The binder, an antibody Fv, covers a helix and the adjoining loops of a BolA family transcriptional regulator from a Marinimicrobia bacterium, a surface that mixes basic and hydrophobic side chains. All structures and outcomes here are computed predictions, untested by experiment.

Target: MLDQIEKQIRANLDVSHFEIRDDSEMHSGHSGNSSGGGHFTALIVSADFHGLPLLKRHRLVYHALGDLMGGSIHAFSMKTLTPDEIDSD

Starting binder: VH: EVQLVESGGGLVQPGGSLRLSCAASGFTFSDYPMNWVRQAPGKGLEWVGEIKNKADSYTTHYAESVKGRFTISRDDSKNSLYLQMNSLKTEDTAVYYCARLEVIYDEQFIYPFGLNPWGQGTTVTVSS VL: DIVMTQTPLSLSVTPGQPASISCKSSQSLVNDDDIILLNWVLQKPGQSPQRLIYDASYRASGVPDRFSGSGSGTDFTLKISRVEAEDVGVYYCMQDLKGITFGQGTKLEIK

Predicted complex (target, then binder):
């Protein structure tokens, strides 16, 4: 699953750095755990996020995930940075 | 695979009652708001109502045309959505669909992606 | 309630020709975070509805690239660049900003 998520995101976004973990056993009051879907947490660095506020960056990632959303992925927490933002953090 | 299957449709007289069911599979049912949508013969789609998930206290909302007569409920342990229809009118004749509001949750917001999937529908006929 | 108005209500199109469907809402469908809560739904003959476009312009999985959505605010358009026989059905715009409401539907037929 984790490799499939990375492959899907890299196919649709210009990604310079990617990290992901499966957090399905815990998290927030809106969190989901399931036998059919999971909760994932990712760090995604992409030039495609340039000029976008946080919610729009997240929406780009959700669009990139396509069919994985709602079936295999229920919750997808992420940190979304441009390459320039890595250098300042 | 994500599936929704409606059942319980049939022929009923005006003033009667009917209970529809929607069986869900392939996803964590308890995490999703659910909707009923109907379609009268030869007509367009009409939203009937919604029920929120547990995190939003199972809050329900209804179209004005059905308020006070229809009740939406769910049983997350059975992956089931229900529509109790009372005081039925001939205008309630339709195919009834259940549909999942596709959402992503985090601590700050709910991000909807429309209704997906839809069930195959169950037919309710209200006739003398 | 947000009222959704589609034009035209019926289209008859020669195969291979383009089609365009307009949807207007009584209120802006753009939320405070600049997200456009407008969807397009297709119901093929004898089938249940299926999601076609979400967020005004993003194709659902499996939807051919001849379908495109555009617009913001209150004015939205669905275009089919080259209509095929499998595209027959009724197209609905749908808002999910405040509850859910549908347009009246646009029936697409092949000439």
């Amino acid at each position: 699953m984790l490799d499939q998520i990375e492959k899907q995101i890299r196919a649709n976004l210009d990604v310079s750095h990617f990290e992901i973990r499966d957090d399905s056993e815990m998290h927030s009051g809106h969190s989901g755990n399931s036998s059919g879907g999971g909760h994932f947490t990712a760090l995604i660095v992409s030039a495609d996020f340039h000029g976008l506020p946080l919610l729009k960056r997240h929406r780009l990632v959700y669009h990139a995930l396509g069919d994985l959303m709602g079936g295999s992925i229920h919750a997808f927490s992420m940190k979304t940075l441009t390459p320039d933002e890595i250098d300042s953090d | 695979e994500v599936q929704l299957v409606e059942s319980g449709g049939g022929l009923v007289q005006p003033g009667g009652s009917l209970r529809l069911s929607c069986a869900a599979s392939g996803f964590t049912f308890s995490d999703y708001p659910m909707n009923w949508v109907r379609q009268a013969p030869g007509k367009g789609l009409e939203w009937v109502g919604e029920i929120k998930n547990k995190a939003d206290s199972y809050t329900t909302h209804y179209a004005e045309s059905v308020k006070g007569r229809f009740t939406i409920s769910r049983d997350d342990s059975k992956n089931s959505l229900y529509l109790q229809m009372n005081s039925l009118k001939t205008e309630d004749t339709a195919v009834y669909y259940c549909a999942r509001l596709e959402v992503i949750y985090d601590e700050q917001f709910i991000y909807p992606f429309g209704l997906n999937p839809w069930g195959q529908g169950t037919t309710v006929t209200v006739s003398s | 309630d947000i009222v959704m108005t589609q034009t035209p209500l019926s289209l008859s199109v020669t195969p291979g020709q383009p089609a365009s469907i307009s949807c207007k809402s009584s209120q802006s469908l753009v939320n405070d975070d600049d997200i456009i809560l407008l969807n397009w739904v297709l119901q093929k003959p004898g089938q249940s509805p299926q999601r076609l476009i979400y967020d005004a312009s993003y194709r659902a999985s499996g939807v051919p690239d001849r379908f495109s959505g555009s617009g913001s605010g209150t004015d939205f358009t669905l275009k089919i660049s080259r209509v095929e026989a499998e595209d027959v059905g009724v197209y609905y715009c749908m808002q999910d900003l405040k509850g859910i409401t549908f347009g009246q539907g646009t029936k697409l037929e092949i000439k």

Binder residues are marked HC (heavy chain) or LC (light chain), and unmarked residues belong to the target. Numbering runs sequentially along each chain.

## Design 1: HC Y105T + LC D55Y

The predicted effect of HC Y105T + LC D55Y on affinity is detrimental. In the starting baseline, HC Tyr105 rests against His74, and LC Asp55 forms a salt bridge with target Arg59. The variant has no reliable pose, so its contacts are unknown. Losing the ring, the charge pair or both could be responsible, and neither edit is kept.

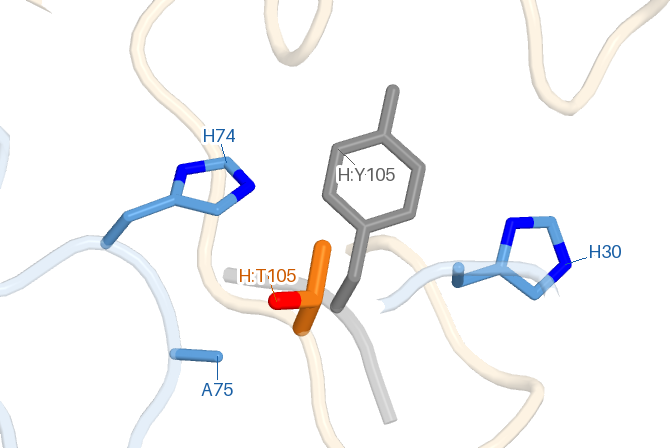
HC Y105T, overlaid on the baseline pose, with the old side chain gray, the new one orange, and target His30, His74 and Ala75 blue. Here and below, any dashes link polar atoms that lie close in one sampled model; the discussion ignores those that don't recur across predictions.

## Design 2: LC S61P

Given LC S61P, the binder is predicted to bind about the same. LC Ser61 in CDR-L2 hydrogen-bonds to Asp67. Proline gives up that bond but lies against both Gly66 and Asp67, perhaps an even trade. The baseline keeps serine.

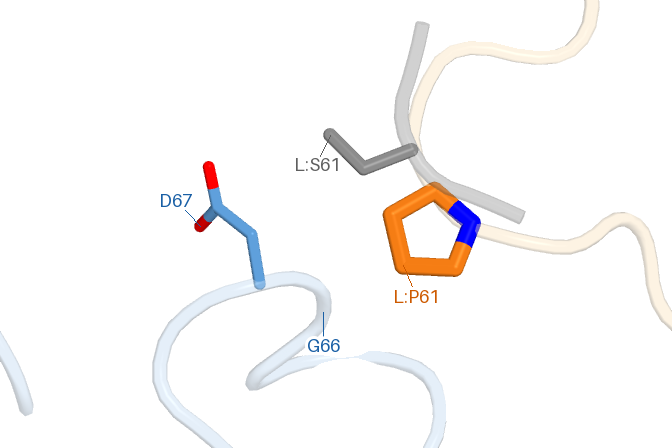
LC S61P with target Gly66 and Asp67.

## Design 3: HC G26T + LC D34W

Swap in HC G26T + LC D34W and you get a weaker predicted binder. HC Gly26 only grazes Gly71, whereas LC Asp34 in CDR-L1 forms a salt bridge with Lys56. Replacing that acid with a bulky neutral ring is the obvious suspect, but the edits come together and the variant cannot be placed with confidence. Both are dropped.

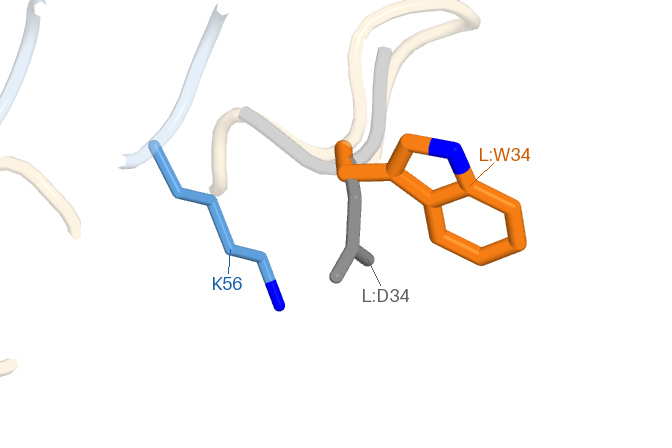
LC D34W with target Lys56.

## Design 4: HC Y32A

For HC Y32A, the computed consequence for complex formation is a gain. HC Tyr32 in CDR-H1 hydrogen-bonds to the Gly70 backbone, while alanine makes no lasting contact. The pose shifts: HC Tyr111 gains a hydrogen bond to the Leu55 backbone, and HC Asp31 loses its packing against His74. The smaller residue may let the Fv settle more favorably. This becomes the baseline.

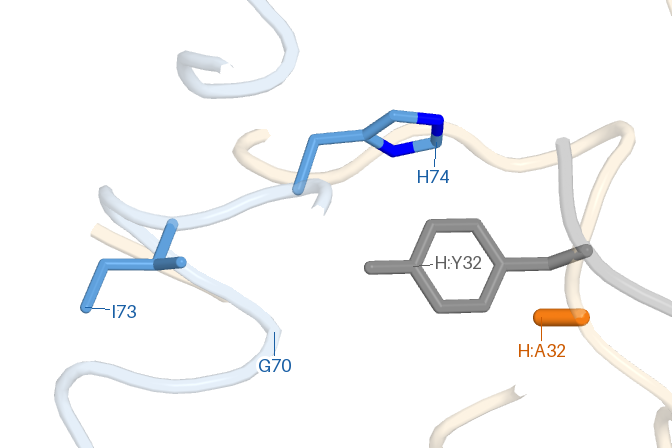
HC Y32A with target Gly70, Ile73 and His74.

## Design 5: HC A32Y + HC E102F

After HC A32Y + HC E102F, the binder is expected to bind tighter. HC Glu102 in CDR-H3 hardly reaches Met69, but phenylalanine lies across Met69 and Gly70. A methionine beside a glycine offers a good seat for a flat, nonpolar ring. The restored HC Tyr32 only brushes Gly70, so phenylalanine is the likelier contributor, though it is not tested alone. HC Thr28 also gains a hydrogen bond to His74. Both edits carry forward.

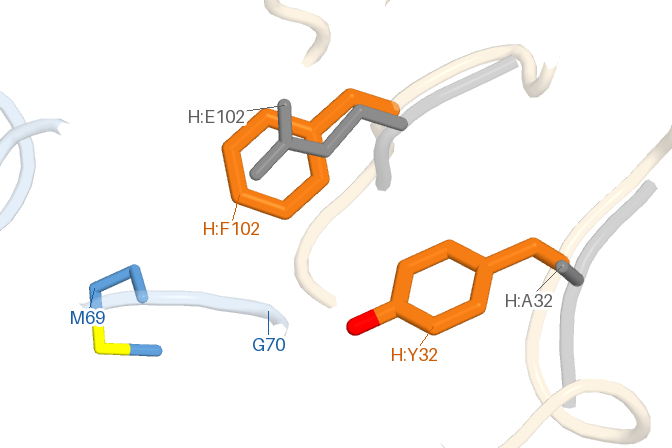
HC A32Y + HC E102F with target Met69 and Gly70.

## Design 6: HC Y32F + HC F109L

The expected effect of HC Y32F + HC F109L on affinity is strongly detrimental. Either ring at HC 32 only skims Gly70. HC Phe109 in CDR-H3 spans Leu54 and Leu55, whereas leucine reaches just Leu55. Reduced hydrophobic coverage may matter, but new contacts appear elsewhere with Tyr62 and His63, and the size of the drop is not well explained. The baseline stays.

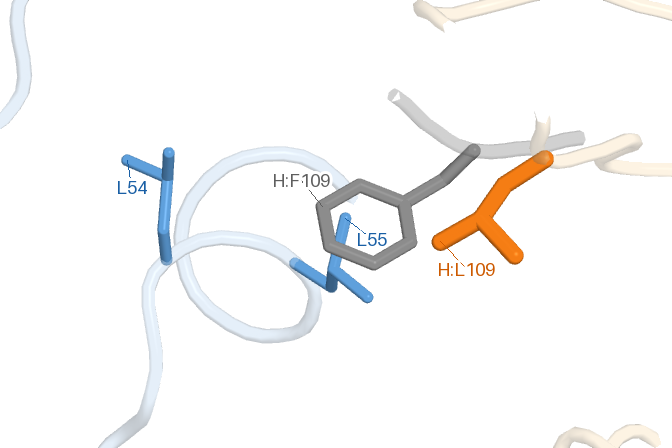
HC F109L with target Leu54 and Leu55.

## Design 7: HC F109I + LC S61G

With HC F109I + LC S61G, the binder is predicted to bind worse. Isoleucine, like leucine, keeps Leu55 and loses Leu54, while LC Gly61 lacks serine's hydrogen bond to the Asp67 backbone. Neither edit is isolated or kept, but two losses with aliphatic replacements suggest that HC 109 benefits from a broad aromatic ring.

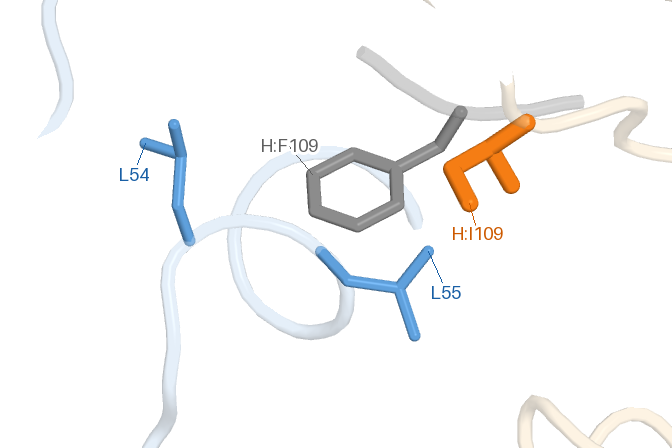
HC F109I with target Leu54 and Leu55.

## Design 8: HC D106S + LC D34E

Put in HC D106S + LC D34E and predicted binding ends up much like the baseline's. LC Glu34 preserves the salt bridge with Lys56. HC Ser106 loses the aspartate's hydrogen bonds to His58 and Tyr62. Those bonds may be worth little overall, since polar groups must shed water to form them. The baseline is unchanged.

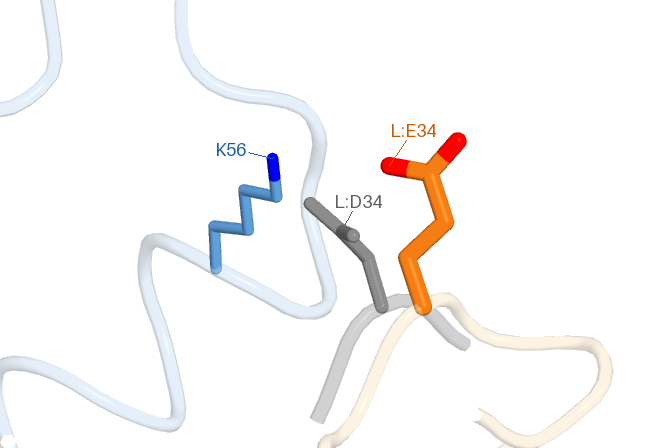
LC D34E with target Lys56.

## Design 9: HC Y32N + HC F113R

HC Y32N + HC F113R brings a modelled gain in complex formation. HC Asn32 gives up a marginal contact with Gly70. In CDR-H3, HC Phe113 leans on Tyr62, while arginine hydrogen-bonds to that residue's backbone, a suitable job for a long, flexible donor. HC Phe109 also trades Leu54 for His58 and Arg59, so its Leu54 contact appears dispensable. Either edit could drive the gain, especially as a smaller HC 32 also helps in design 4. Both enter the baseline.

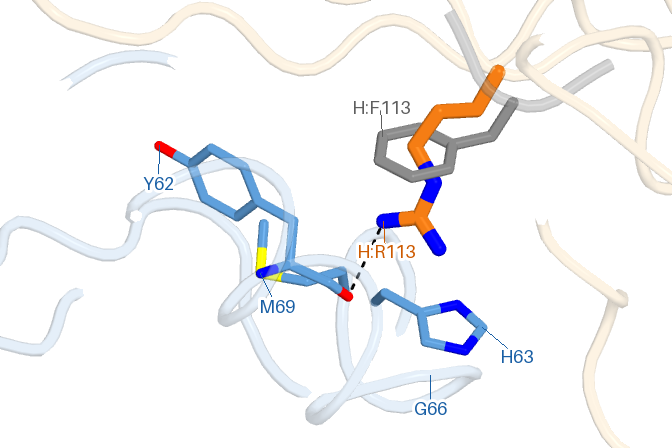
HC F113R with target Tyr62, His63, Gly66 and Met69.

## Design 10: HC Q108Y

After HC Q108Y, the binder is predicted to hold the target more tightly. HC Gln108 in CDR-H3 makes only glancing contact with Leu54 and Leu55. Tyrosine settles against Leu54 and His58, probably burying surface that the flexible, polar glutamine leaves open. This single edit is carried forward.

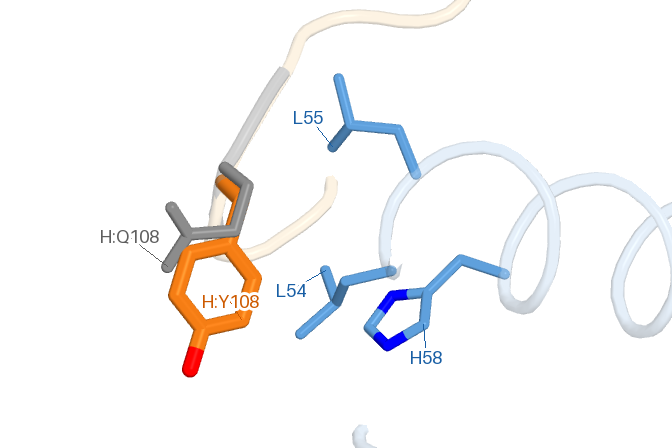
HC Q108Y with target Leu54, Leu55 and His58.

## Design 11: HC I104H

The predicted effect of HC I104H on affinity is severely detrimental. Both side chains at this CDR-H3 position sit against Tyr62 and Met69, so the contacts alone don't explain it. Histidine may pay to bury its polar nitrogens, or fit poorly in a space suited to a branched hydrocarbon. Isoleucine stays.

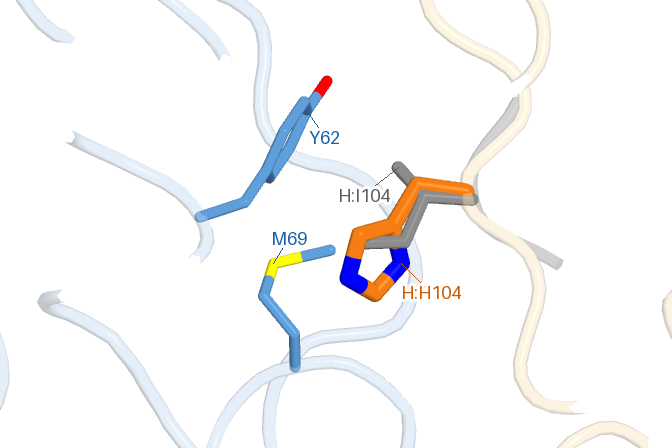
HC I104H with target Tyr62 and Met69.

## Design 12: HC F102Y + HC Y108D

Give the binder HC F102Y + HC Y108D and it is expected to bind worse. HC Tyr102 retains the packing against Met69 and Gly70 and adds hydrogen bonds to their backbones, while LC Arg51 gains a salt bridge with Asp67. HC Asp108, however, loses His58 and scarcely reaches Leu54. The missing ring plausibly outweighs the polar gains, though the added hydroxyl could carry its own cost. Neither edit is kept.

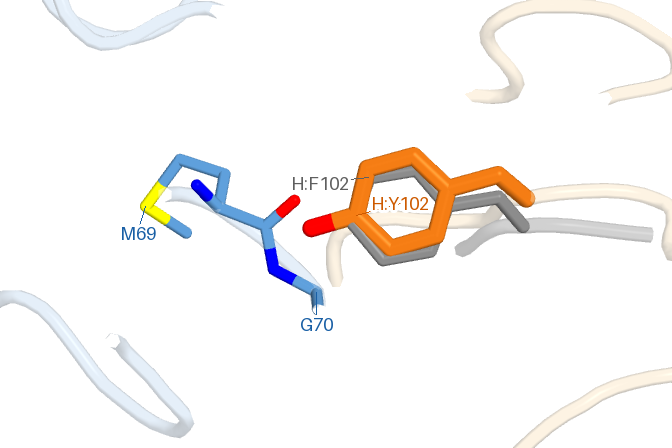
HC F102Y with target Met69 and Gly70.

## Design 13: HC T28A

Swap in HC T28A and the binder is expected to bind about like the baseline. HC Thr28 in CDR-H1 touches and hydrogen-bonds to His74, whereas alanine just brushes Ser35 and His74. The threonine's contact apparently contributes little. The baseline stands.

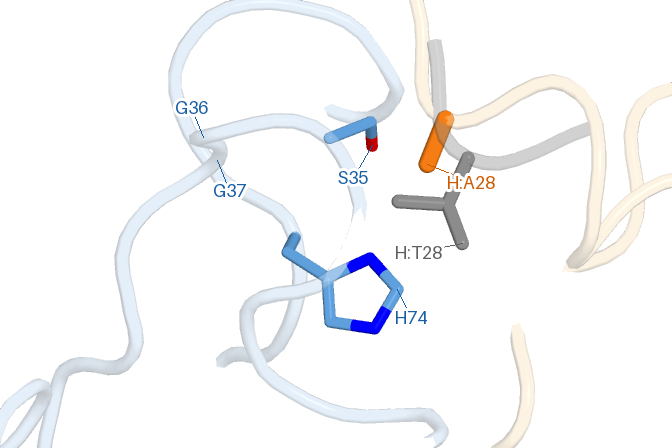
HC T28A with target Ser35, Gly36, Gly37 and His74.

## Design 14: LC D34L + LC R59K

For LC D34L + LC R59K, the computed consequence is a loss in binding. LC Leu34 lacks the aspartate's salt bridge with Lys56 and the hydrogen bond from its backbone to target Arg59, which also loses contact with LC Ile35. At LC 59, arginine and lysine both merely graze His63. The lost acid is the likelier cause, consistent with designs 3 and 8. Both edits are dropped.

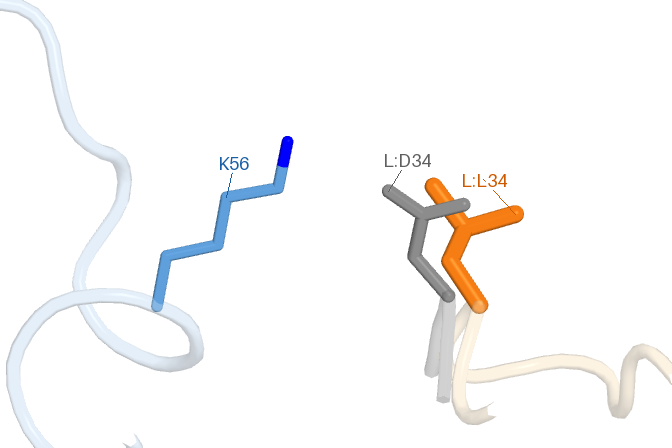
LC D34L with target Lys56.

## Design 15: HC Y108D + LC D55E

After HC Y108D + LC D55E, the binder is predicted to bind more loosely. LC Glu55 preserves the salt bridge with target Arg59, while HC Asp108 again gives up the packing against Leu54 and His58. Nearby, HC Phe109 moves from His58 and Arg59 back to Leu54. Together with designs 10 and 12, this points to the lost tyrosine, without clearing the longer acid. The baseline stays.

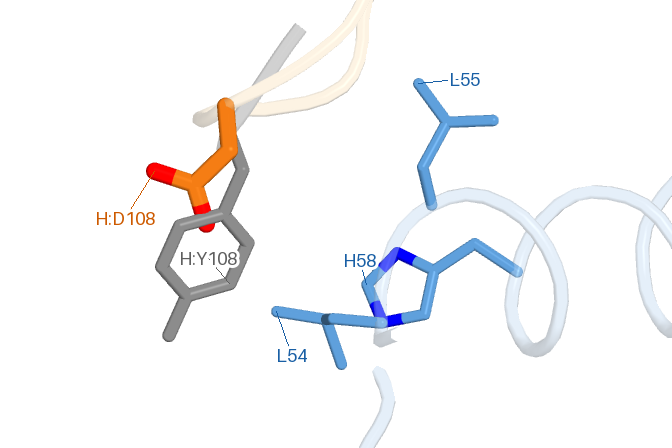
HC Y108D with target Leu54, Leu55 and His58.

## What the predictions favor

The overall best is design 10, which differs from the start by HC Y32N + HC E102F + HC Q108Y + HC F113R. It is predicted to bind far better than the start, with a confidently modelled interface.

Final binder: VH: EVQLVESGGGLVQPGGSLRLSCAASGFTFSDNPMNWVRQAPGKGLEWVGEIKNKADSYTTHYAESVKGRFTISRDDSKNSLYLQMNSLKTEDTAVYYCARLFVIYDEYFIYPRGLNPWGQGTTVTVSS VL: DIVMTQTPLSLSVTPGQPASISCKSSQSLVNDDDIILLNWVLQKPGQSPQRLIYDASYRASGVPDRFSGSGSGTDFTLKISRVEAEDVGVYYCMQDLKGITFGQGTKLEIK

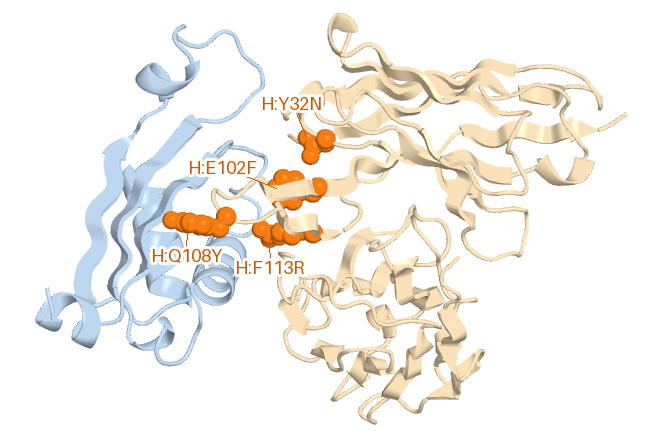
The whole final complex, with the target pale blue, the binder pale orange, and side chains that differ from the start as orange spheres.

The predictions favor a CDR-H3 that covers the helix and following loop with hydrophobic and aromatic side chains. That means HC Phe102 on Met69 and Gly70, HC Ile104 against Tyr62 and Met69, HC Tyr108 on Leu54 and His58, and HC Phe109 over Leu55, His58 and Arg59. They also favor a smaller residue at HC 32 together with HC Arg113, which reaches the Tyr62 backbone.

Acids at LC 34 and LC 55 complement target Lys56 and Arg59, and either aspartate or glutamate appears acceptable at LC 34. The hydrogen bonds from HC Thr28, HC Asp106 and LC Ser61 seem more negotiable.

The clearest thing to avoid is histidine at HC 104. On the less direct evidence of paired edits, the predictions also disfavor aspartate at HC 108, leucine or isoleucine at HC 109, and uncharged replacements for the acids at LC 34 and LC 55.